User: The target is a Clan AA aspartic protease from Archaea.

Target sequence: MKGFFRLGSPIIELKIEGRKVEALLDTGFNGHILLPNSIIQELGLDQIGISDYVTASGDNSFTKVYAGKILFLEEEIEVPILSTDADFALAGMELFDSCKIMIERKKEIVEVVKSR

Starting minibinder: MKDGIIEIEKLGEENGRKKFRVRFTVDENASKEFADELRKEFIRYFPELFEKNYLLDEIFEFR

All structures and binding outcomes here are computed predictions rather than measurements.

What does Gly4→Arg + Ile6→Val + Glu9→Arg do to the binder?

Model: This mutant is predicted to bind far more weakly. In the starting design, Gly4 grazes target residues Ile103 to Arg105, Ile6 pairs backbone to backbone with the target's Ile103, and Glu9 hydrogen-bonds to its Ser115. The mutant has no reliable pose, and no replacement can be singled out.

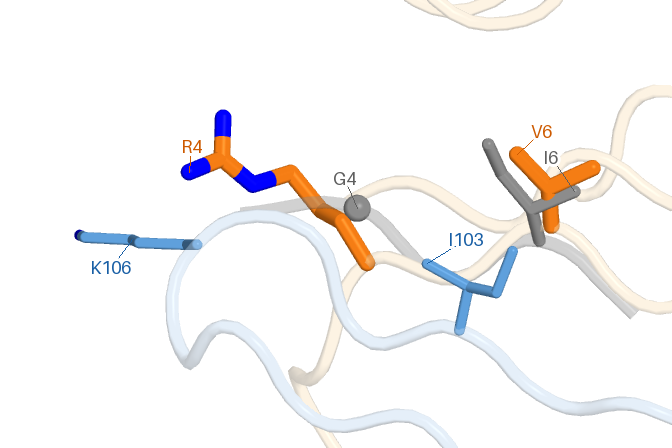
Gly4→Arg and Ile6→Val are laid onto the starting pose near Ile103 and Lys106, with old side chains gray, new ones orange and target residues blue. Here and below, any dashes link polar atoms that lie close in one sampled model; the text follows the consensus of the predictions, so the two can differ.

User: What about Asp3→Glu?

Model: Predicted affinity is essentially unchanged. Asp3, in a binder loop, rests against the target's Lys106, while the longer glutamate only brushes its Arg105. Either acid seems acceptable, so the starting design remains the current lead.

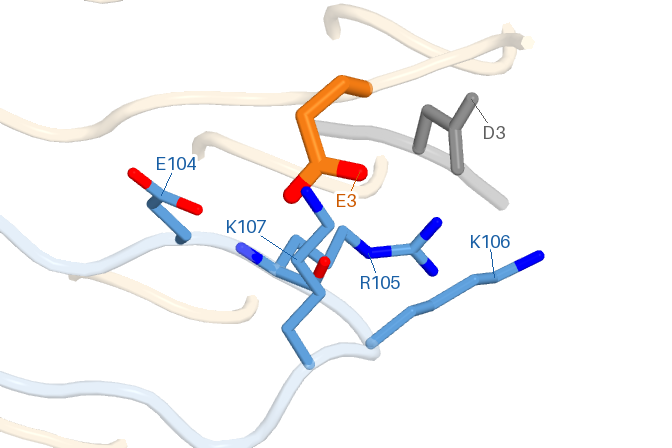
Asp3→Glu is shown with target residues Glu104 to Lys107.

User: And Glu9→Asp + Glu41→Gln?

Model: The pair is expected to reduce affinity. Glu9 on the first strand reaches the target's Ser115, and Glu41 on the helix forms a salt bridge with its Arg105. Shortening one acid and neutralizing the other leaves the pose uncertain, and either could be responsible.

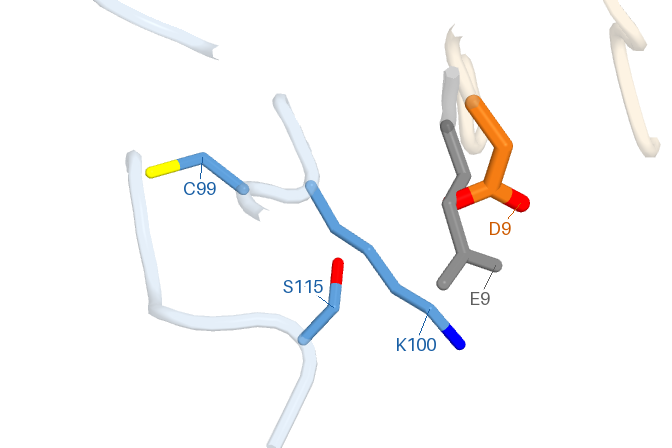
Glu9→Asp is shown with the target's Cys99, Lys100 and Ser115.

User: How does Phe46→His fare?

Model: It underperforms in silico. Phe46 sits in a loop and lies against the target's Thr27 and Ile103. Histidine yields no dependable pose, probably because a smaller, polar ring suits this largely nonpolar patch poorly.

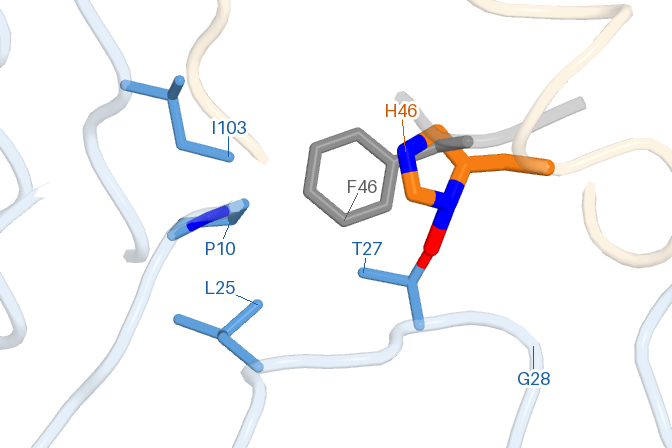
Phe46→His is shown among the target's Pro10, Leu25, Thr27, Gly28 and Ile103.

User: What happens with Ile6→Lys?

Model: Binding is predicted to weaken sharply, with no clear pose. Lysine could in principle keep Ile6's backbone hydrogen bond to the target's Ile103, so the side chain seems to matter too. Branched, hydrophobic isoleucine may steady the paired strand better than a flexible, charged residue.

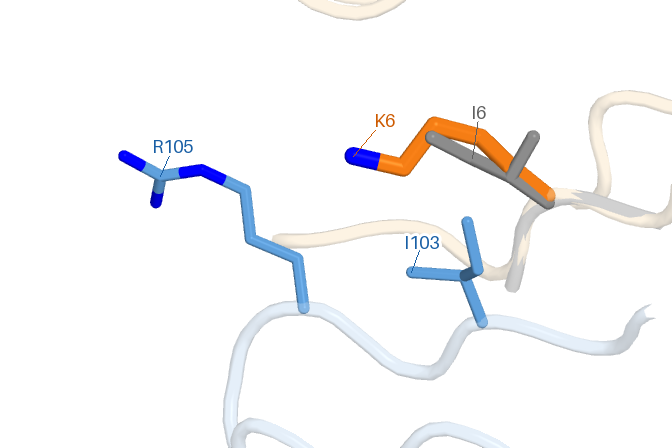
Ile6→Lys is shown beside the target's Ile103 and Arg105.

User: And Ile5→Val + Glu7→Lys?

Model: This mutant is predicted to bind more weakly, and its placement is uncertain. In the current lead, Ile5 touches the target's Glu104, while Glu7 lies against its Met102 and forms a salt bridge with its Lys100. Lys7 could turn that attraction into repulsion, though the valine may also contribute.

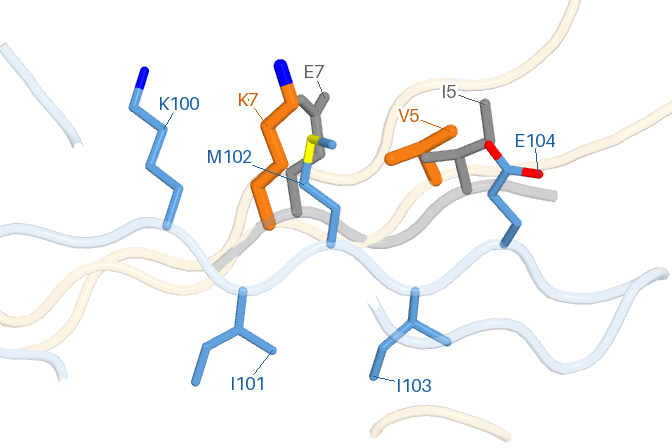
Ile5→Val and Glu7→Lys are shown along target residues Lys100 to Glu104.

User: What does Glu41→Ser do?

Model: It is expected to enhance affinity greatly and becomes the current lead. The salt bridge and packing with the target's Arg105 give way to a serine hydrogen bond. Meanwhile, the binder's Asp3 gains contact with the target's Glu104 and hydrogen bonds to the backbone of its Lys106 and Lys107. A smaller side chain may let this target loop settle closer.

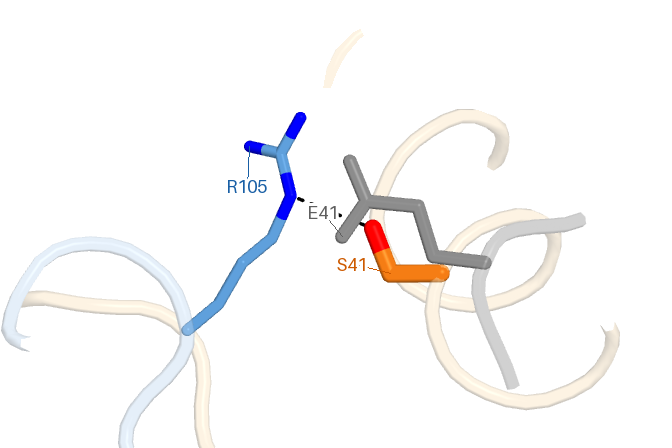
Glu41→Ser is shown with the target's Arg105.

User: What about Lys40→Asp?

Model: This replacement is predicted to strengthen binding and is carried forward. Neither side chain at this helix position touches the target steadily, and the binder's Arg44 now approaches the target's like-charged Arg105. The contacts don't explain the gain, though reduced positive charge near that arginine might help.

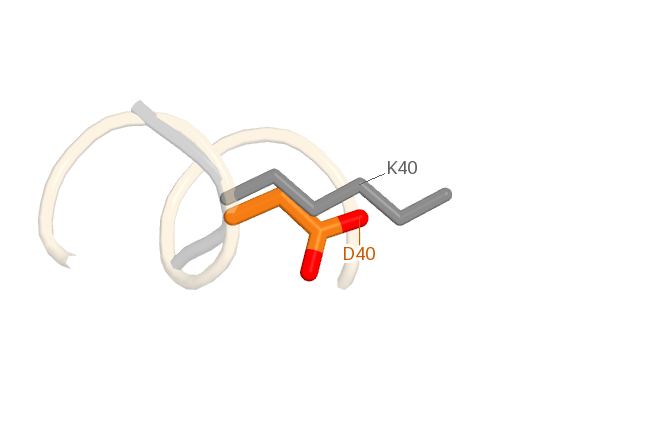
Lys40→Asp is shown with no target residue close enough to draw.

User: And Phe20→Leu + Lys52→Asn?

Model: The mutant outperforms the current lead in silico and replaces it. On the second strand, Leu20 keeps little of phenylalanine's contact with the target's Met93, but the binder's Lys10 now lies against that methionine and hydrogen-bonds to its backbone. Loop residue Lys52 only skimmed the target's Gly28 and Asn30, whereas Asn52 nestles against Gly28 and bonds to its backbone. Either replacement could account for the gain.

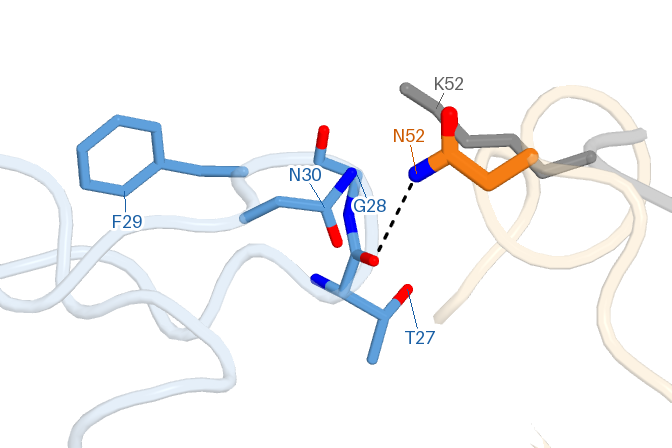
Lys52→Asn is shown beside target residues Thr27 to Asn30.

User: How does Ile6→Ala fare?

Model: It is expected to reduce affinity severely, leaving no trustworthy pose for the strand that pairs with the target's Ile103. Since uncharged alanine fares poorly as lysine did, the likely problem is losing isoleucine's hydrophobic bulk and preference for strands.

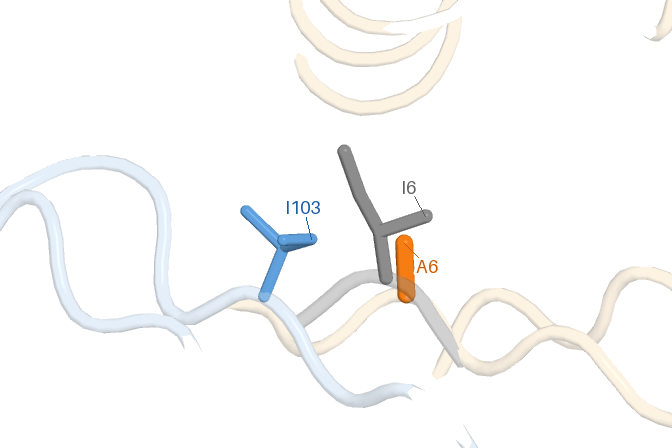
Ile6→Ala is shown beside the target's Ile103.

User: What about Tyr45→Met?

Model: Predicted binding holds about steady, and the current lead keeps tyrosine. Both side chains reach from the helix to the target's Phe5 and Ile103, suggesting that nonpolar bulk matters more here than a ring or hydroxyl.

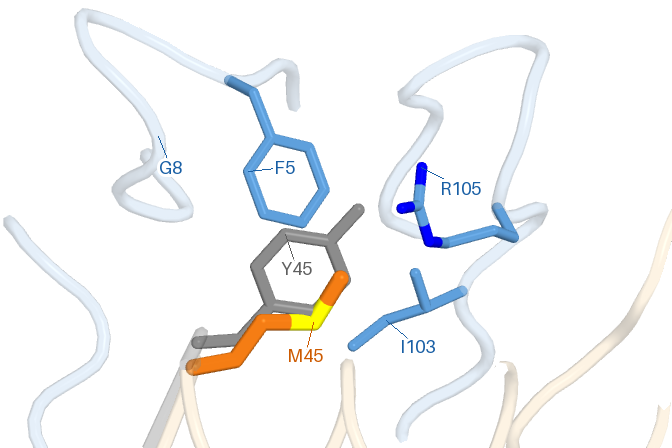
Tyr45→Met is shown with the target's Phe5, Gly8, Ile103 and Arg105.

User: And Ile8→Val + Lys10→Gln + Glu48→His?

Model: This mutant is predicted to bind more tightly and becomes the current lead. Val8 preserves backbone pairing with the target's Ile101. Gln10 gives up a salt bridge to the target's Asp97, keeps the contacts with its Met93 and adds a hydrogen bond to its Phe96 backbone. His48 makes only light contact but removes a negative charge beside the target's Asp26. A hydrogen bond to the target's Asn30 also passes from the binder's Tyr54 to Asn52. This mutant alone cannot apportion the credit.

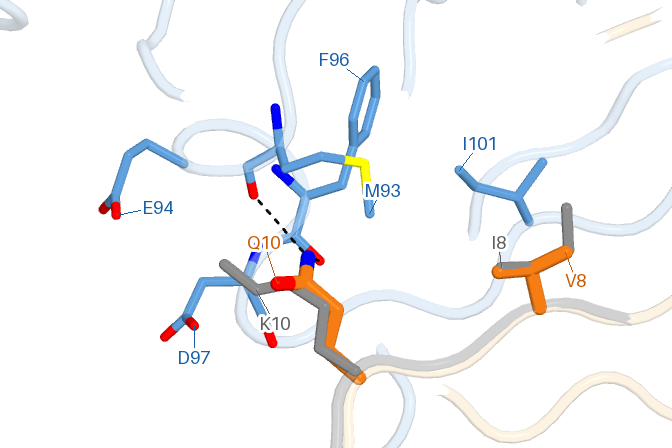
Ile8→Val and Lys10→Gln are shown with the target's Met93, Glu94, Phe96, Asp97 and Ile101.

User: What happens with Leu49→Asn?

Model: It underperforms badly in silico. Leu49 hardly meets the target's Thr27, while asparagine hydrogen-bonds to it and to the Gly28 backbone. However, the binder's Asn52 loses its contacts with target residues Thr27, Gly28 and Asn30, and Tyr54 takes back the Asn30 bond. The new bonds seem to come at the cost of a better loop arrangement.

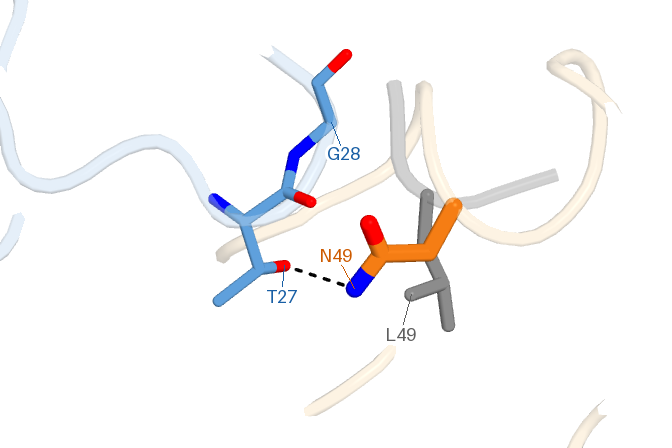
Leu49→Asn is shown beside the target's Thr27 and Gly28.

User: And Ile5→Met?

Model: Binding is predicted to weaken. In the current lead, Ile5 rests on the target's Met102, while methionine contacts its Glu104 instead. That probably trades a good hydrophobic match for a poorer one.

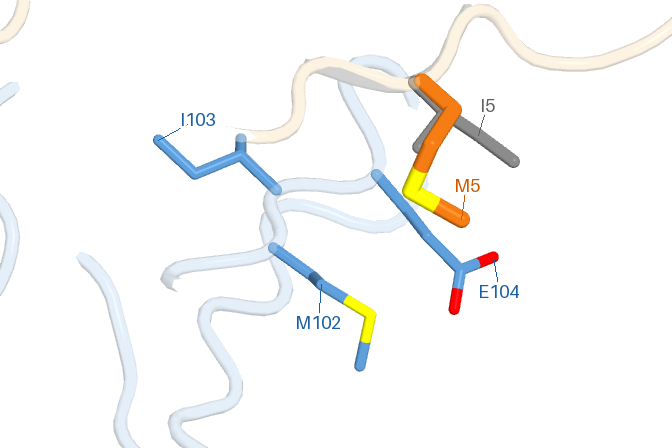
Ile5→Met is shown with the target's Met102, Ile103 and Glu104.

User: What does Glu7→Gly do?

Model: A large drop in affinity is expected. Glycine loses the salt bridge to the target's Lys100 and most contact with its Met102, which the binder's Ile5 also leaves. Its flexibility may loosen the strand as well. Together with the earlier Lys7 mutant, this suggests the position favors an acid.

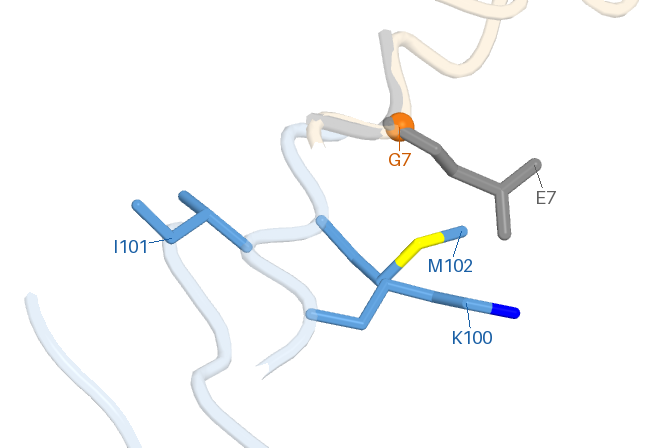
Glu7→Gly is shown with the target's Lys100, Ile101 and Met102.

User: How about Glu9→Leu?

Model: The mutant is predicted to bind much more weakly. Both side chains lie against the target's Lys100, so packing doesn't explain the loss. Glutamate's charge and reach may suit that lysine, which would also fit the mutants containing Arg9 or Asp9.

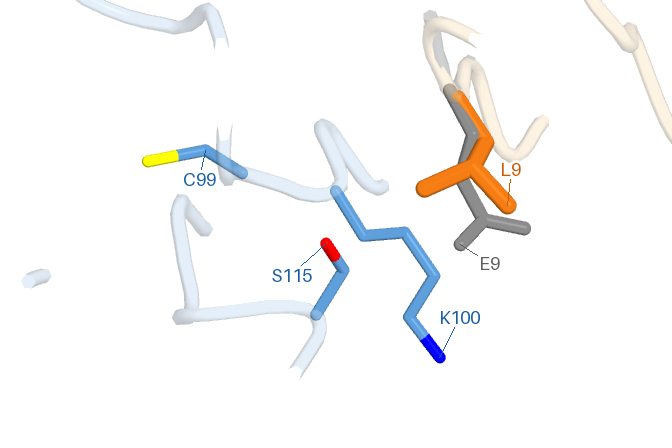
Glu9→Leu is shown with the target's Cys99, Lys100 and Ser115.

User: And Gln10→Lys?

Model: This reversal is predicted to weaken binding greatly. Lysine forms salt bridges with the target's Glu94 and Asp97 but loses glutamine's hydrogen bonds to the backbone of its Met93 and Phe96. The binder's Asn52 also shifts its bonding from the target's Asn30 to Gly28, leaving Asn30 to Tyr54. This isolates Gln10 as valuable in the current lead, probably because its backbone bonds outweigh exposed charge pairs.

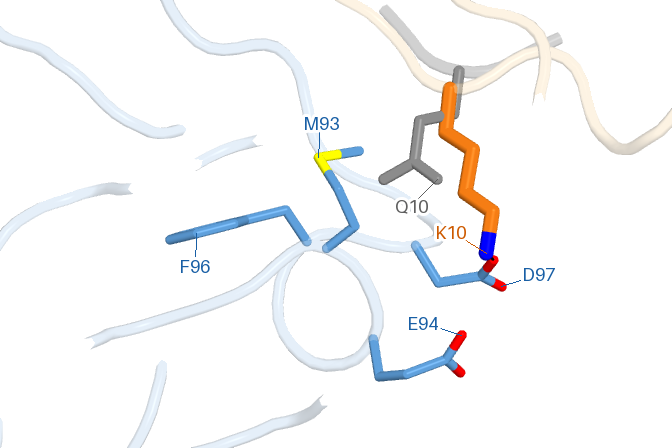
Gln10→Lys is shown with the target's Met93, Glu94, Phe96 and Asp97.

User: Which design is best overall, and what does this target want?

Model: The best carries Ile8→Val + Lys10→Gln + Phe20→Leu + Lys40→Asp + Glu41→Ser + Glu48→His + Lys52→Asn. It has a confidently modelled interface and is predicted to bind far more tightly than the starting design.

Its sequence is: MKDGIIEVEQLGEENGRKKLRVRFTVDENASKEFADELRDSFIRYFPHLFENNYLLDEIFEFR

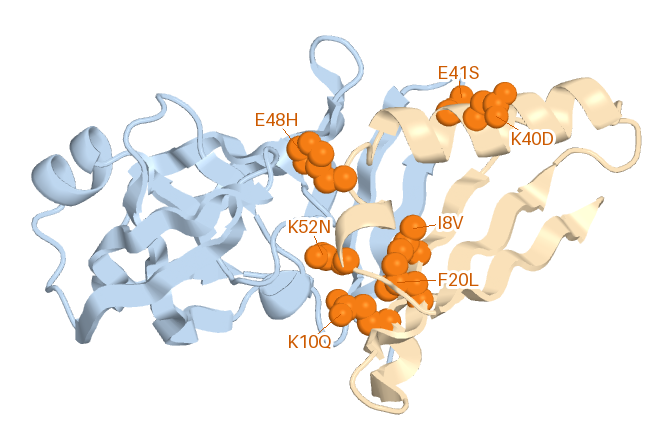
The final complex shows the target in pale blue, the binder in pale orange and the changed side chains as orange spheres.

The predictions favor a binder strand that pairs with the target's Ile101 and Ile103. It does best with branched, hydrophobic Ile5 and Ile6, glutamates at 7 and 9 beside the target's Lys100, and neutral Gln10 bonding to the backbone of its Met93 and Phe96.

Elsewhere on the binder, they favor small, polar Ser41 at the target's Arg105, aspartate at 40, and bulky Tyr or Met at 45 and Phe46 against the target's nonpolar patch around Ile103. Leu49 is best kept, apparently helping Asn52 engage the target's Thr27 to Asn30 loop.

They disfavor stripping side chains from the pairing strand, removing its acids, and placing polar residues at 46 or 49. Extra salt bridges or hydrogen bonds are also best avoided when they displace existing bonds to the target's backbone.